Engineer: The target is a DUF4276 family protein from Verrucomicrobiota: MQDLLLVVPDKNTHFALRGALARPEALGTRTITHRFDVHPHRDSGVRITGAAMANLQRAQFSHALLIFDHEGCGDEGKTPGELEAELEGKLRPVWDDAGRVVVIHPEVDVWLWGGDNTLAEVLRWPLSQGIRPWLTEREWKFDERGKPRRPKEAFEKLREVHGIPRSSSLYEEIASRLSLRRCADASFQRLREILCDWFPPA

The starting nanobody, numbered sequentially, is: QVQLVESGGGLVRPGGSLRLSCAASGSDSIPNFMGWYRQAPGKQRELVARIGSFGYTRYADSVKGRFTISRDNAKNAVYLQMNSLKPEDTAVYYCNAKSFDAGYQNYWGQGTQVTVSS

The two are predicted to dock like this:
Amino acid sequence: MQDLLLVVPDKNTHFALRGALARPEALGTRTITHRFDVHPHRDSGVRITGAAMANLQRAQFSHALLIFDHEGCGDEGKTPGELEAELEGKLRPVWDDAGRVVVIHPEVDVWLWGGDNTLAEVLRWPLSQGIRPWLTEREWKFDERGKPRRPKEAFEKLREVHGIPRSSSLYEEIASRLSLRRCADASFQRLREILCDWFPPA
Amino acid sequence: QVQLVESGGGLVRPGGSLRLSCAASGSDSIPNFMGWYRQAPGKQRELVARIGSFGYTRYADSVKGRFTISRDNAKNAVYLQMNSLKPEDTAVYYCNAKSFDAGYQNYWGQGTQVTVSS
């Protein structure tokens, strides 16, 4: 029996989480044995059938986690917390308290914006002007946490400056280097709390 | 160092209610988890309820639906509303705070007695 089943909407989310899970001391957990199941219908698929997909595998895992982006989930009128509670209700008959849901607002790319130098390093940012001022000059909007309101598009723009191809491995590399403790995103810190509760250090 | 100060314990009849409070002082940062454990005579200390700084909650099965944990991050305080109390809830209740931002740290209060008796 493995520790954790993760049902995820796409390869980018898979690779970001793989990068973070490779760092148990930074998460505040023990090493977590795990498997990723990528839902064939992305965020809306995880919302609609992800619980059923996880429930079928109860015998193989002690815990299950459904993760999807709020944007594109097909029920964006509900808050992340409302969606989490609703889907956790579908997990509870099978998983009890060992099944949880994390909805990322707006999307997983928000996690990449950790507020440290990691993005500049991984992208080999070529300009002497830092990333944040460079985006500000180009009228990109930021939220109250200092993250771009359109984090995926902002990330794509940075890659274009240096001609860096789209790759899920960038998500993994960034997540493997970020200060996970200092990530200001509530969904990421909720994820950390869940994992630390389930899999505390020995 | 972090110091935890509990209050609100006491004697109550079955079906009654109590509210436990705990404040953390001496910390430069908010603990990742705050919560309550209890220990009855001859038994191991067990989790009652725990709440994270981002709202994640966990309850022991024996208290679900009767107890509610809440937290005030600005005051660094945690509260346990205990309703429909039963004799088996009789124990010493310990406040607990955990942090994992600078290594794993685990702090305990001195405990407060809760007695549920006719």
């Amino acid at each position: 029996m493995q520790d954790l089943l993760l049902v995820v909407p796409d390869k980018n989310t898979h690779f970001a989480l793989r990068g973070a899970l490779a760092r148990p001391e930074a998460l505040g957990t023990r090493t977590i044995t795990h498997r990723f199941d990528v839902h064939p219908h992305r965020d809306s698929g995880v919302r609609i059938t992800g619980a059923a997909m996880a429930n079928l595998q109860r015998a193989q895992f002690s815990h299950a986690l459904l993760i999807f982006d709020h944007e594109g989930c097909g029920d964006e009128g509900k808050t992340p917390g409302e969606l989490e509670a609703e889907l956790e209700g579908k997990l509870r008959p099978v998983w009890d308290d060992a099944g949880r849901v994390v909805v990322i607002h707006p999307e997983v790319d928000v996690w990449l914006w950790g507020g440290d130098n990691t993005l500049a390093e991984v992208l080999r940012w070529p300009l002497s002007q830092g990333i944040r001022p460079w985006l500000t000059e180009r009228e990109w909007k930021f939220d109250e946490r200092g993250k771009p309101r359109r984090p995926k598009e902002a990330f794509e723009k940075l890659r274009e400056v240096h001609g860096i191809p789209r790759s899920s491995s960038l998500y993994e590399e960034i997540a493997s280097r970020l200060s996970l403790r200092r990530c200001a995103d509530a969904s990421f810190q909720r994820l950390r709390e869940i994992l630390c509760d389930w899999f505390p250090p020995a | 160092q972090v110091q935890l100060v509990e209050s609100g314990g006491g004697l109550v009849r079955p079906g009654g209610s109590l509210r436990l409070s705990c404040a953390a002082s001496g910390s430069d940062s908010i603990p990742n988890f705050m919560g309550w454990y209890r220990q009855a005579p001859g038994k191991q200390r067990e989790l009652v309820a725990r709440i994270g700084s981002f709202g994640y909650t966990r309850y022991a099965d024996s208290v679900k639906g009767r107890f509610t944990i809440s937290r005030d991050n600005a005051k660094n305080a945690v509260y346990l509303q205990m309703n429909s109390l039963k004799p088996e809830d009789t124990a010493v209740y310990y406040c607990n705070a955990k942090s994992f931002d600078a290594g794993y740290q685990n702090y305990w209060g001195q405990g407060t007695q809760v007695t549920v008796s006719s």

Analyst: All structures and binding effects here are model predictions, and experiments might show otherwise.

Engineer: If we swap in Y56→F, does the binder hold onto the target any differently?

Analyst: Yes, its predicted hold is far weaker. Y56, in CDR2, lies against the target's R100, E193, I194 and D197 and hydrogen-bonds to D197. Phenylalanine lacks the hydroxyl, which may matter here, but the variant has no reliable placement to inspect.

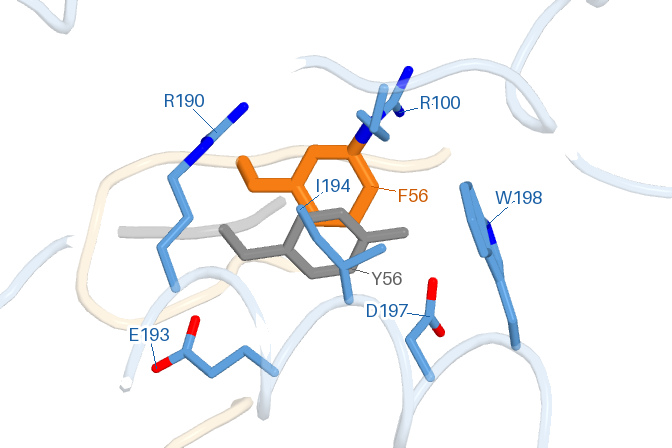
Y56→F near target R100, E193 and D197, with the old side chain gray, the new orange and the target blue. Throughout, dashed lines are the polar contacts of just the one model drawn; only those that persist from model to model count as bonds in the text.

Engineer: Does R58→W give better affinity than the starting design?

Analyst: No, predicted affinity is much poorer. R58, also in CDR2, forms a salt bridge with target D197. Tryptophan is bulky and uncharged, so it cannot make that bridge, and no convincing complex emerges.

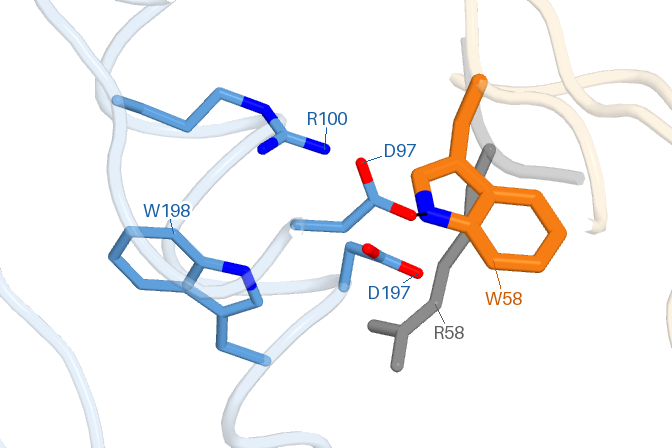
R58→W near target D97, R100 and D197.

Engineer: Is binding preserved with Q105→E?

Analyst: Preserved and greatly improved, in the prediction. Neither residue at this CDR3 position touches the target consistently. Binder Y56 gains a backbone hydrogen bond to target E193, but the contacts don't explain how. This becomes the current lead.

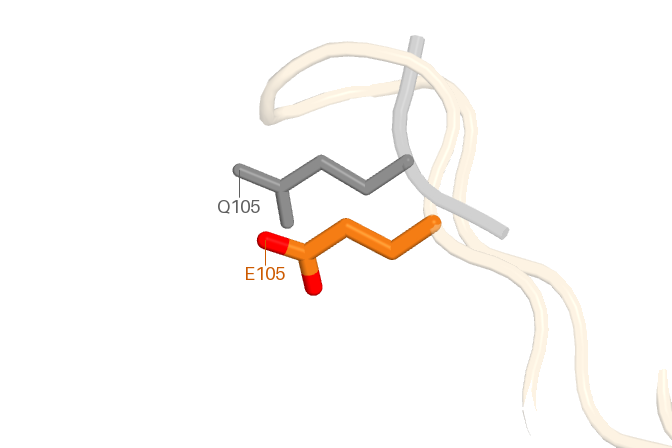
Q105→E, with no target residue close enough to draw.

Engineer: With E105 in place, does Y56→F do anything to binding?

Analyst: Yes, it sharply weakens modelled binding. The ring still meets target R100, E193 and I194 and now reaches R190, but loses D197 and the backbone bond to E193. Binder F54 and T57 lose backbone bonds too, suggesting that CDR2 sits differently.

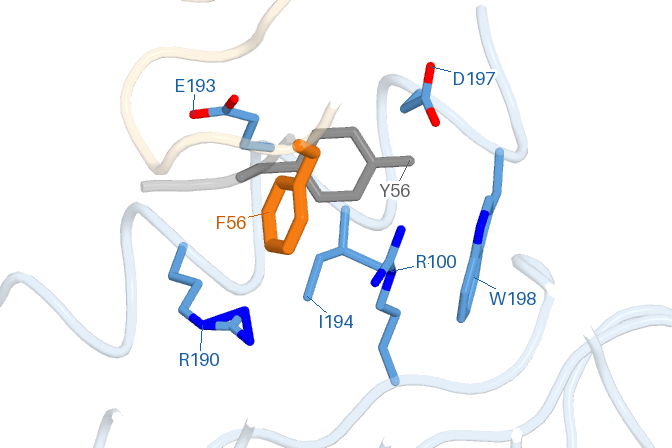
Y56→F near target R190, E193 and D197.

Engineer: Does the binder hold on differently with F100→L?

Analyst: Yes, it is predicted to lose much of its hold. F100, in CDR3, rests on target C196. Leucine keeps that contact and adds target E193, but binder Y56 loses its contacts with E193. A branched side chain may seat the binder less well than a flat ring.

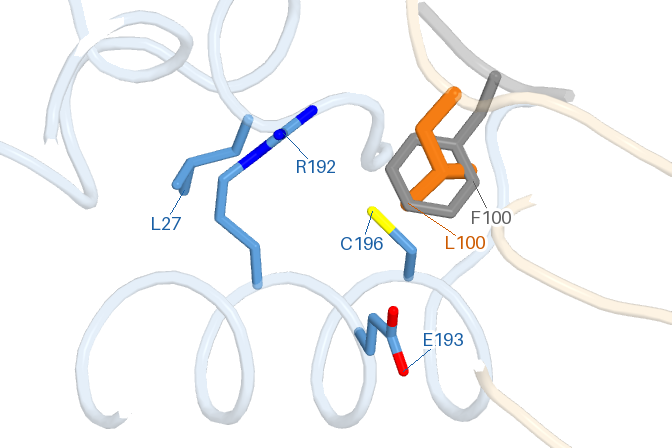
F100→L near target R192, E193 and C196.

Engineer: Does Y56→I give better affinity than the current lead?

Analyst: No, computed affinity is poorer. Isoleucine touches target R190, E193 and I194, but gives up R100, D197 and tyrosine's hydrogen bonds. It probably cannot span the site as a ring can.

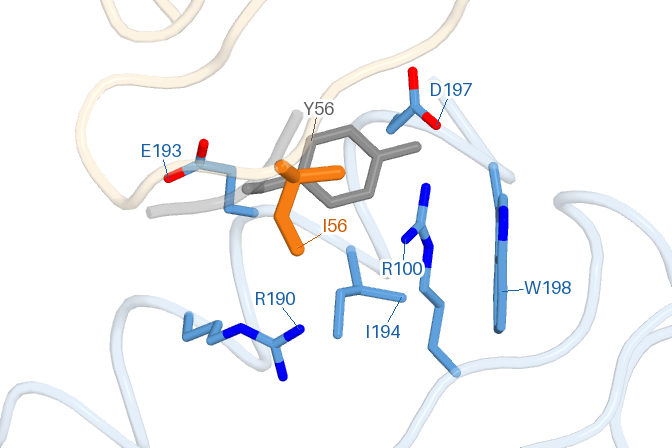
Y56→I near target R100, I194 and D197.

Engineer: Does binding survive F100→Y?

Analyst: It is predicted to be reduced. Tyrosine rests on target C196 just as phenylalanine does, so the contacts leave the decline unexplained. Perhaps the polar hydroxyl has no good partner there.

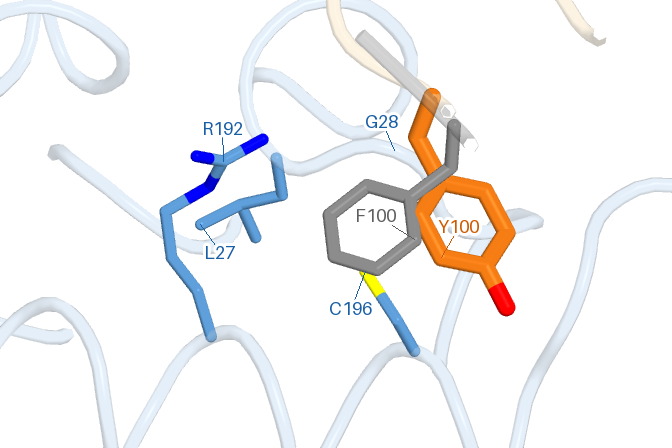
F100→Y near target L27, G28 and C196.

Engineer: Does G52→D affect binding at all?

Analyst: Yes, predicted binding is far weaker, with no dependable binding position. G52, in CDR2, only grazes target E193. Aspartate adds bulk where there may be no room, and puts a negative charge near another.

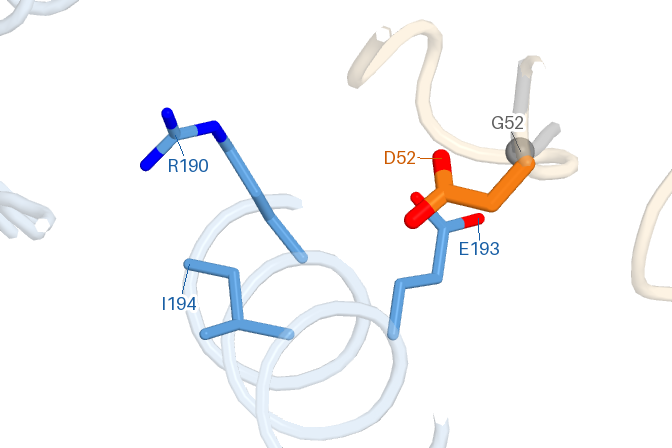
G52→D, laid onto the earlier design's pose, near target R190, E193 and I194.

Engineer: If we swap in N32→Y, does the hold change?

Analyst: Yes, the modelled hold drops steeply. N32, in CDR1, just brushes target E193. A large ring might crowd the interface or disturb the loop, though the variant's placement is too uncertain to say.

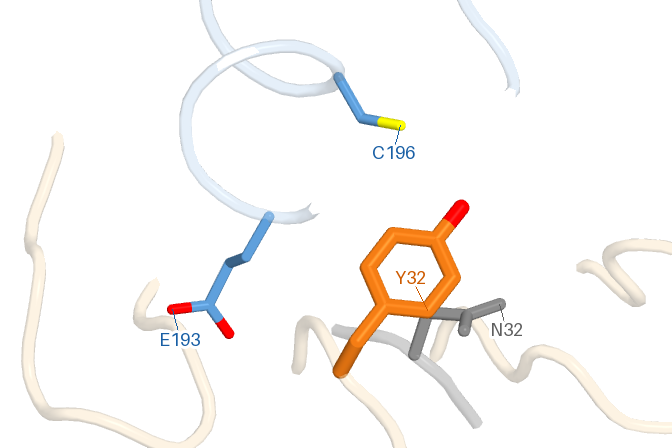
N32→Y near target E193 and C196.

Engineer: Does D101→E improve on the current lead's affinity?

Analyst: No, predicted affinity is about equal. D101, in CDR3, makes a salt bridge with target R192 and a backbone hydrogen bond with R181. The longer glutamate keeps both and adds a bridge to R181, without evident benefit. We keep aspartate.

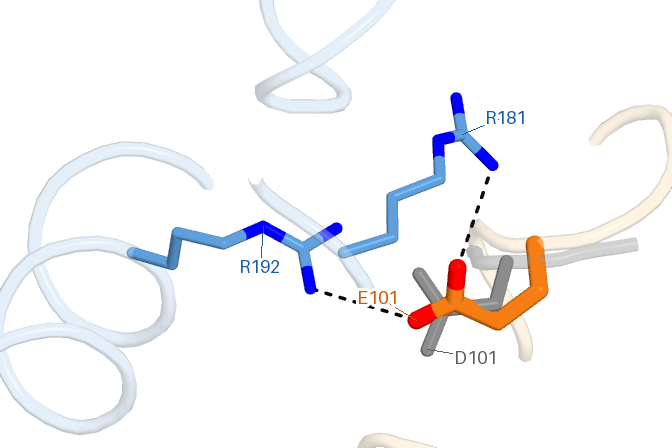
D101→E near target R181 and R192.

Engineer: Is binding preserved with F54→Y?

Analyst: Preserved and improved, by prediction. Both rings at this CDR2 position lie against target A186, Q189, R190 and E193, with a backbone hydrogen bond to E193. The hydroxyl may suit these largely polar surroundings, though it shows no new bond. Binder F33 gains contact with target D197, but that also happens in variants that do not improve. The current lead now carries Y54 and E105.

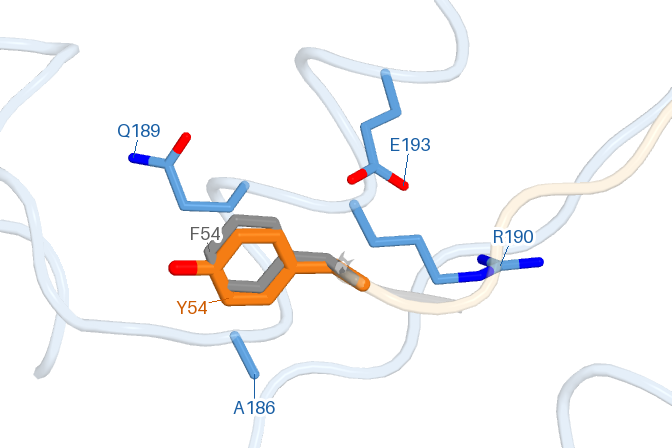
F54→Y near target A186, Q189, R190 and E193.

Engineer: With Y54 present, does Y56→F do anything to binding?

Analyst: Not really; it is predicted to be neutral. The side-chain hydrogen bond to target D197 goes, yet the ring keeps all its packing and the backbone bond to E193 survives. Y54 may steady the loop enough to make this hydroxyl dispensable, so the same replacement can fare differently as its neighbours change. Y56 stays.

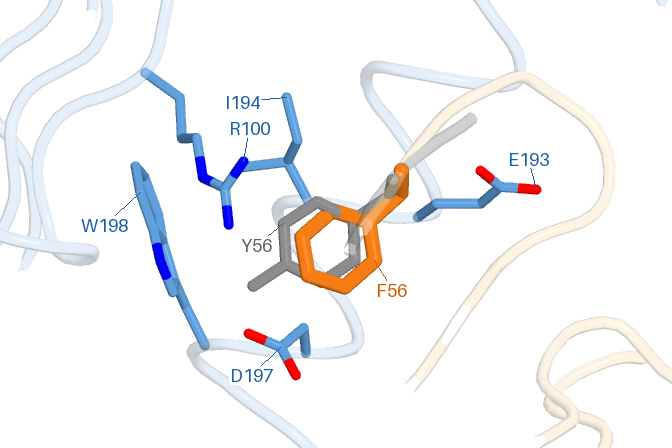
Y56→F near target R100, I194 and D197.

Engineer: Does the binder hold on differently with Y104→T?

Analyst: Not really; the computed hold is about the same. Y104, in CDR3, leans on target loop residues G28 and P201, while the smaller threonine merely skims P201. That packing seems to contribute little.

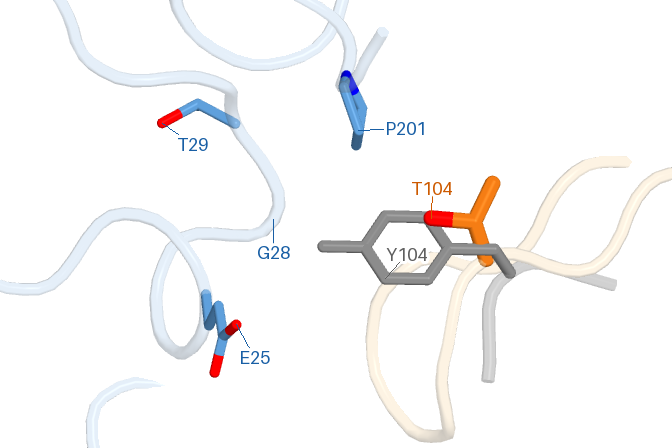
Y104→T near target G28 and P201.

Engineer: Does R50→H give better affinity?

Analyst: No, predicted affinity is poorer. R50, in CDR2, forms a salt bridge with target D197. Histidine, shorter and mostly neutral, offers only a hydrogen bond, and binder F33 loses contact with target C196. The positive charge probably matters.

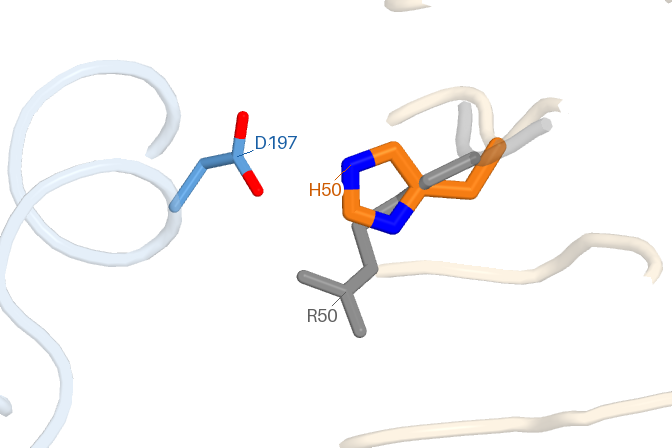
R50→H near target D197.

Engineer: Is binding maintained with F33→I?

Analyst: No, it is greatly reduced in the prediction. F33, in CDR1, covers E193, C196 and D197 on a target helix, whereas isoleucine reaches only D197. Binder Y56 also loses E193, and R58 its packing against D197, so the ring likely supports its neighbours.

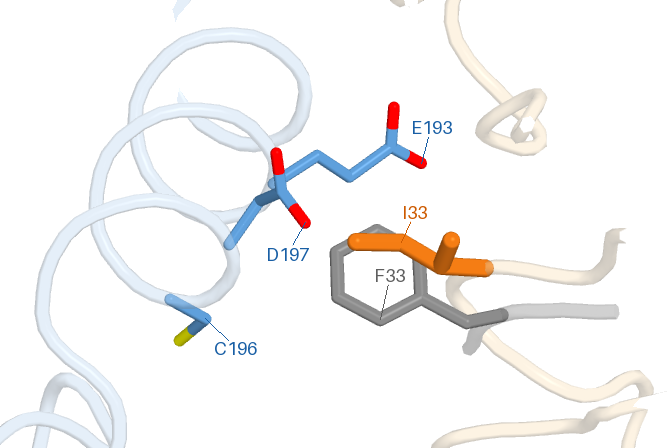
F33→I near target E193, C196 and D197.

Engineer: Does Y104→P have any effect on binding?

Analyst: Not really; modelled binding is about level. Proline gives up target G28 and P201 and makes no lasting contact, again suggesting that this position matters little. The current lead keeps Y104.

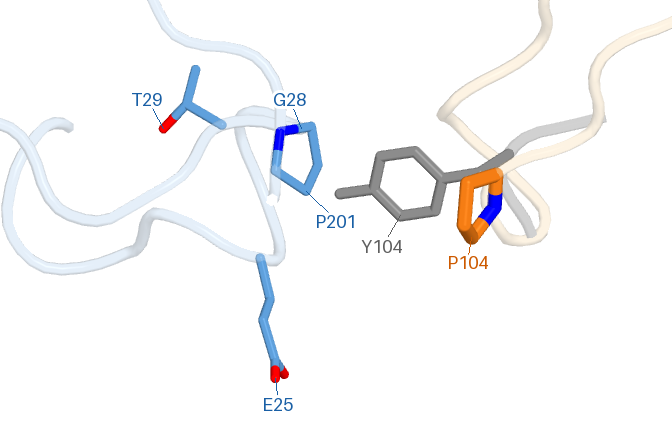
Y104→P near target G28 and P201.

Engineer: If we swap in Y54→L, does the hold change?

Analyst: Yes, the predicted hold is far weaker, and no credible complex forms. Tyrosine and phenylalanine both cover target A186, Q189, R190 and E193. Leucine presumably lacks the broad, flat face this patch favors.

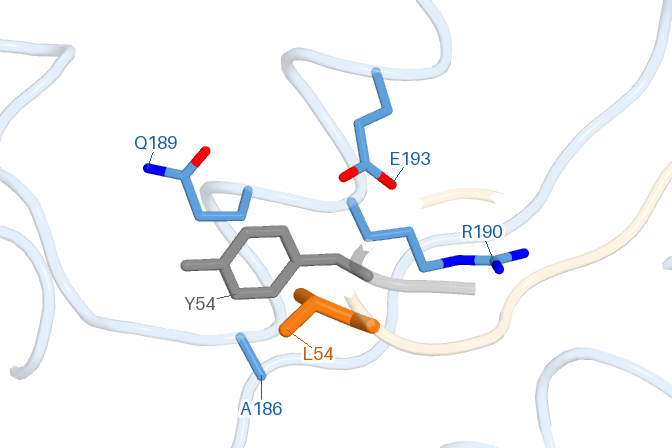
Y54→L near target A186, Q189, R190 and E193.

Engineer: Does G52→P give better affinity than the current lead?

Analyst: No, expected affinity is much poorer, with no trustworthy placement. Proline is uncharged, so repulsion from target E193 cannot account for both replacements of G52. More likely the position needs glycine's small size or backbone freedom.

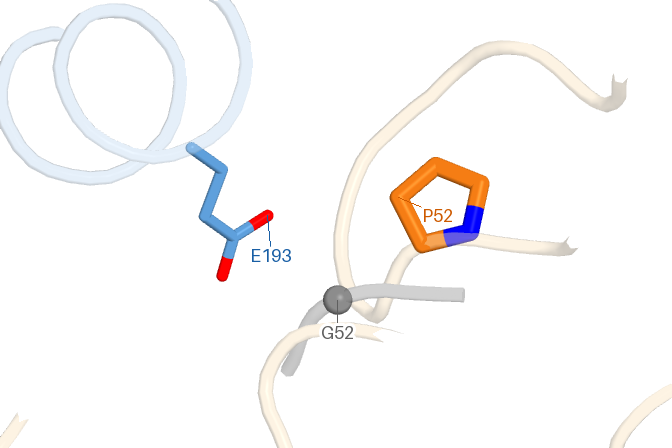
G52→P near target E193.

Engineer: Which design comes out best overall?

Analyst: The one carrying F54→Y/Q105→E, predicted to bind far better than the start, with a confidently modelled interface: QVQLVESGGGLVRPGGSLRLSCAASGSDSIPNFMGWYRQAPGKQRELVARIGSYGYTRYADSVKGRFTISRDNAKNAVYLQMNSLKPEDTAVYYCNAKSFDAGYENYWGQGTQVTVSS

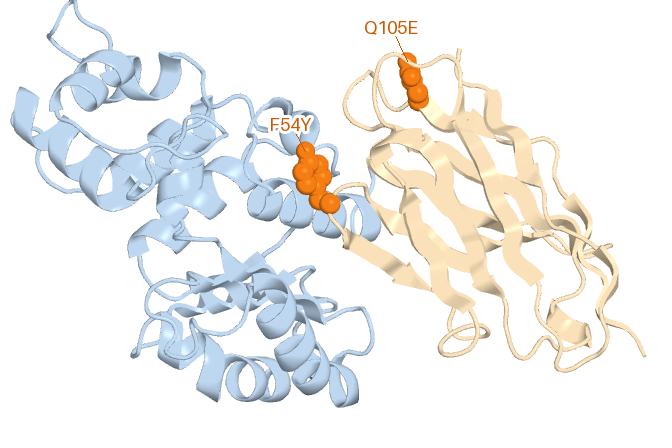
The final complex, with the target pale blue, the binder pale orange and the changed side chains as orange spheres.

Engineer: What does this target want from a binder?

Analyst: The predictions favor aromatic rings against the target helix around E193, C196 and D197. On the binder, that means phenylalanine at 33 and 100 and tyrosine at 54 and 56, with phenylalanine tolerated at 56 alongside Y54. They also favor binder R50 and R58 paired with target D197, and either acidic residue at binder 101 facing target R181 and R192. Binder E105 helps without steady contact, while 104 tolerates change. Binder S53, T57 and K64 bond to target E193, R100 and D96/D97 respectively, but go untested.

The predictions disfavor branched aliphatic side chains in place of those key rings, a hydroxyl at binder 100, and losing either arginine. They also argue against replacing binder G52 or putting a large ring at N32, although both scarcely touch the target.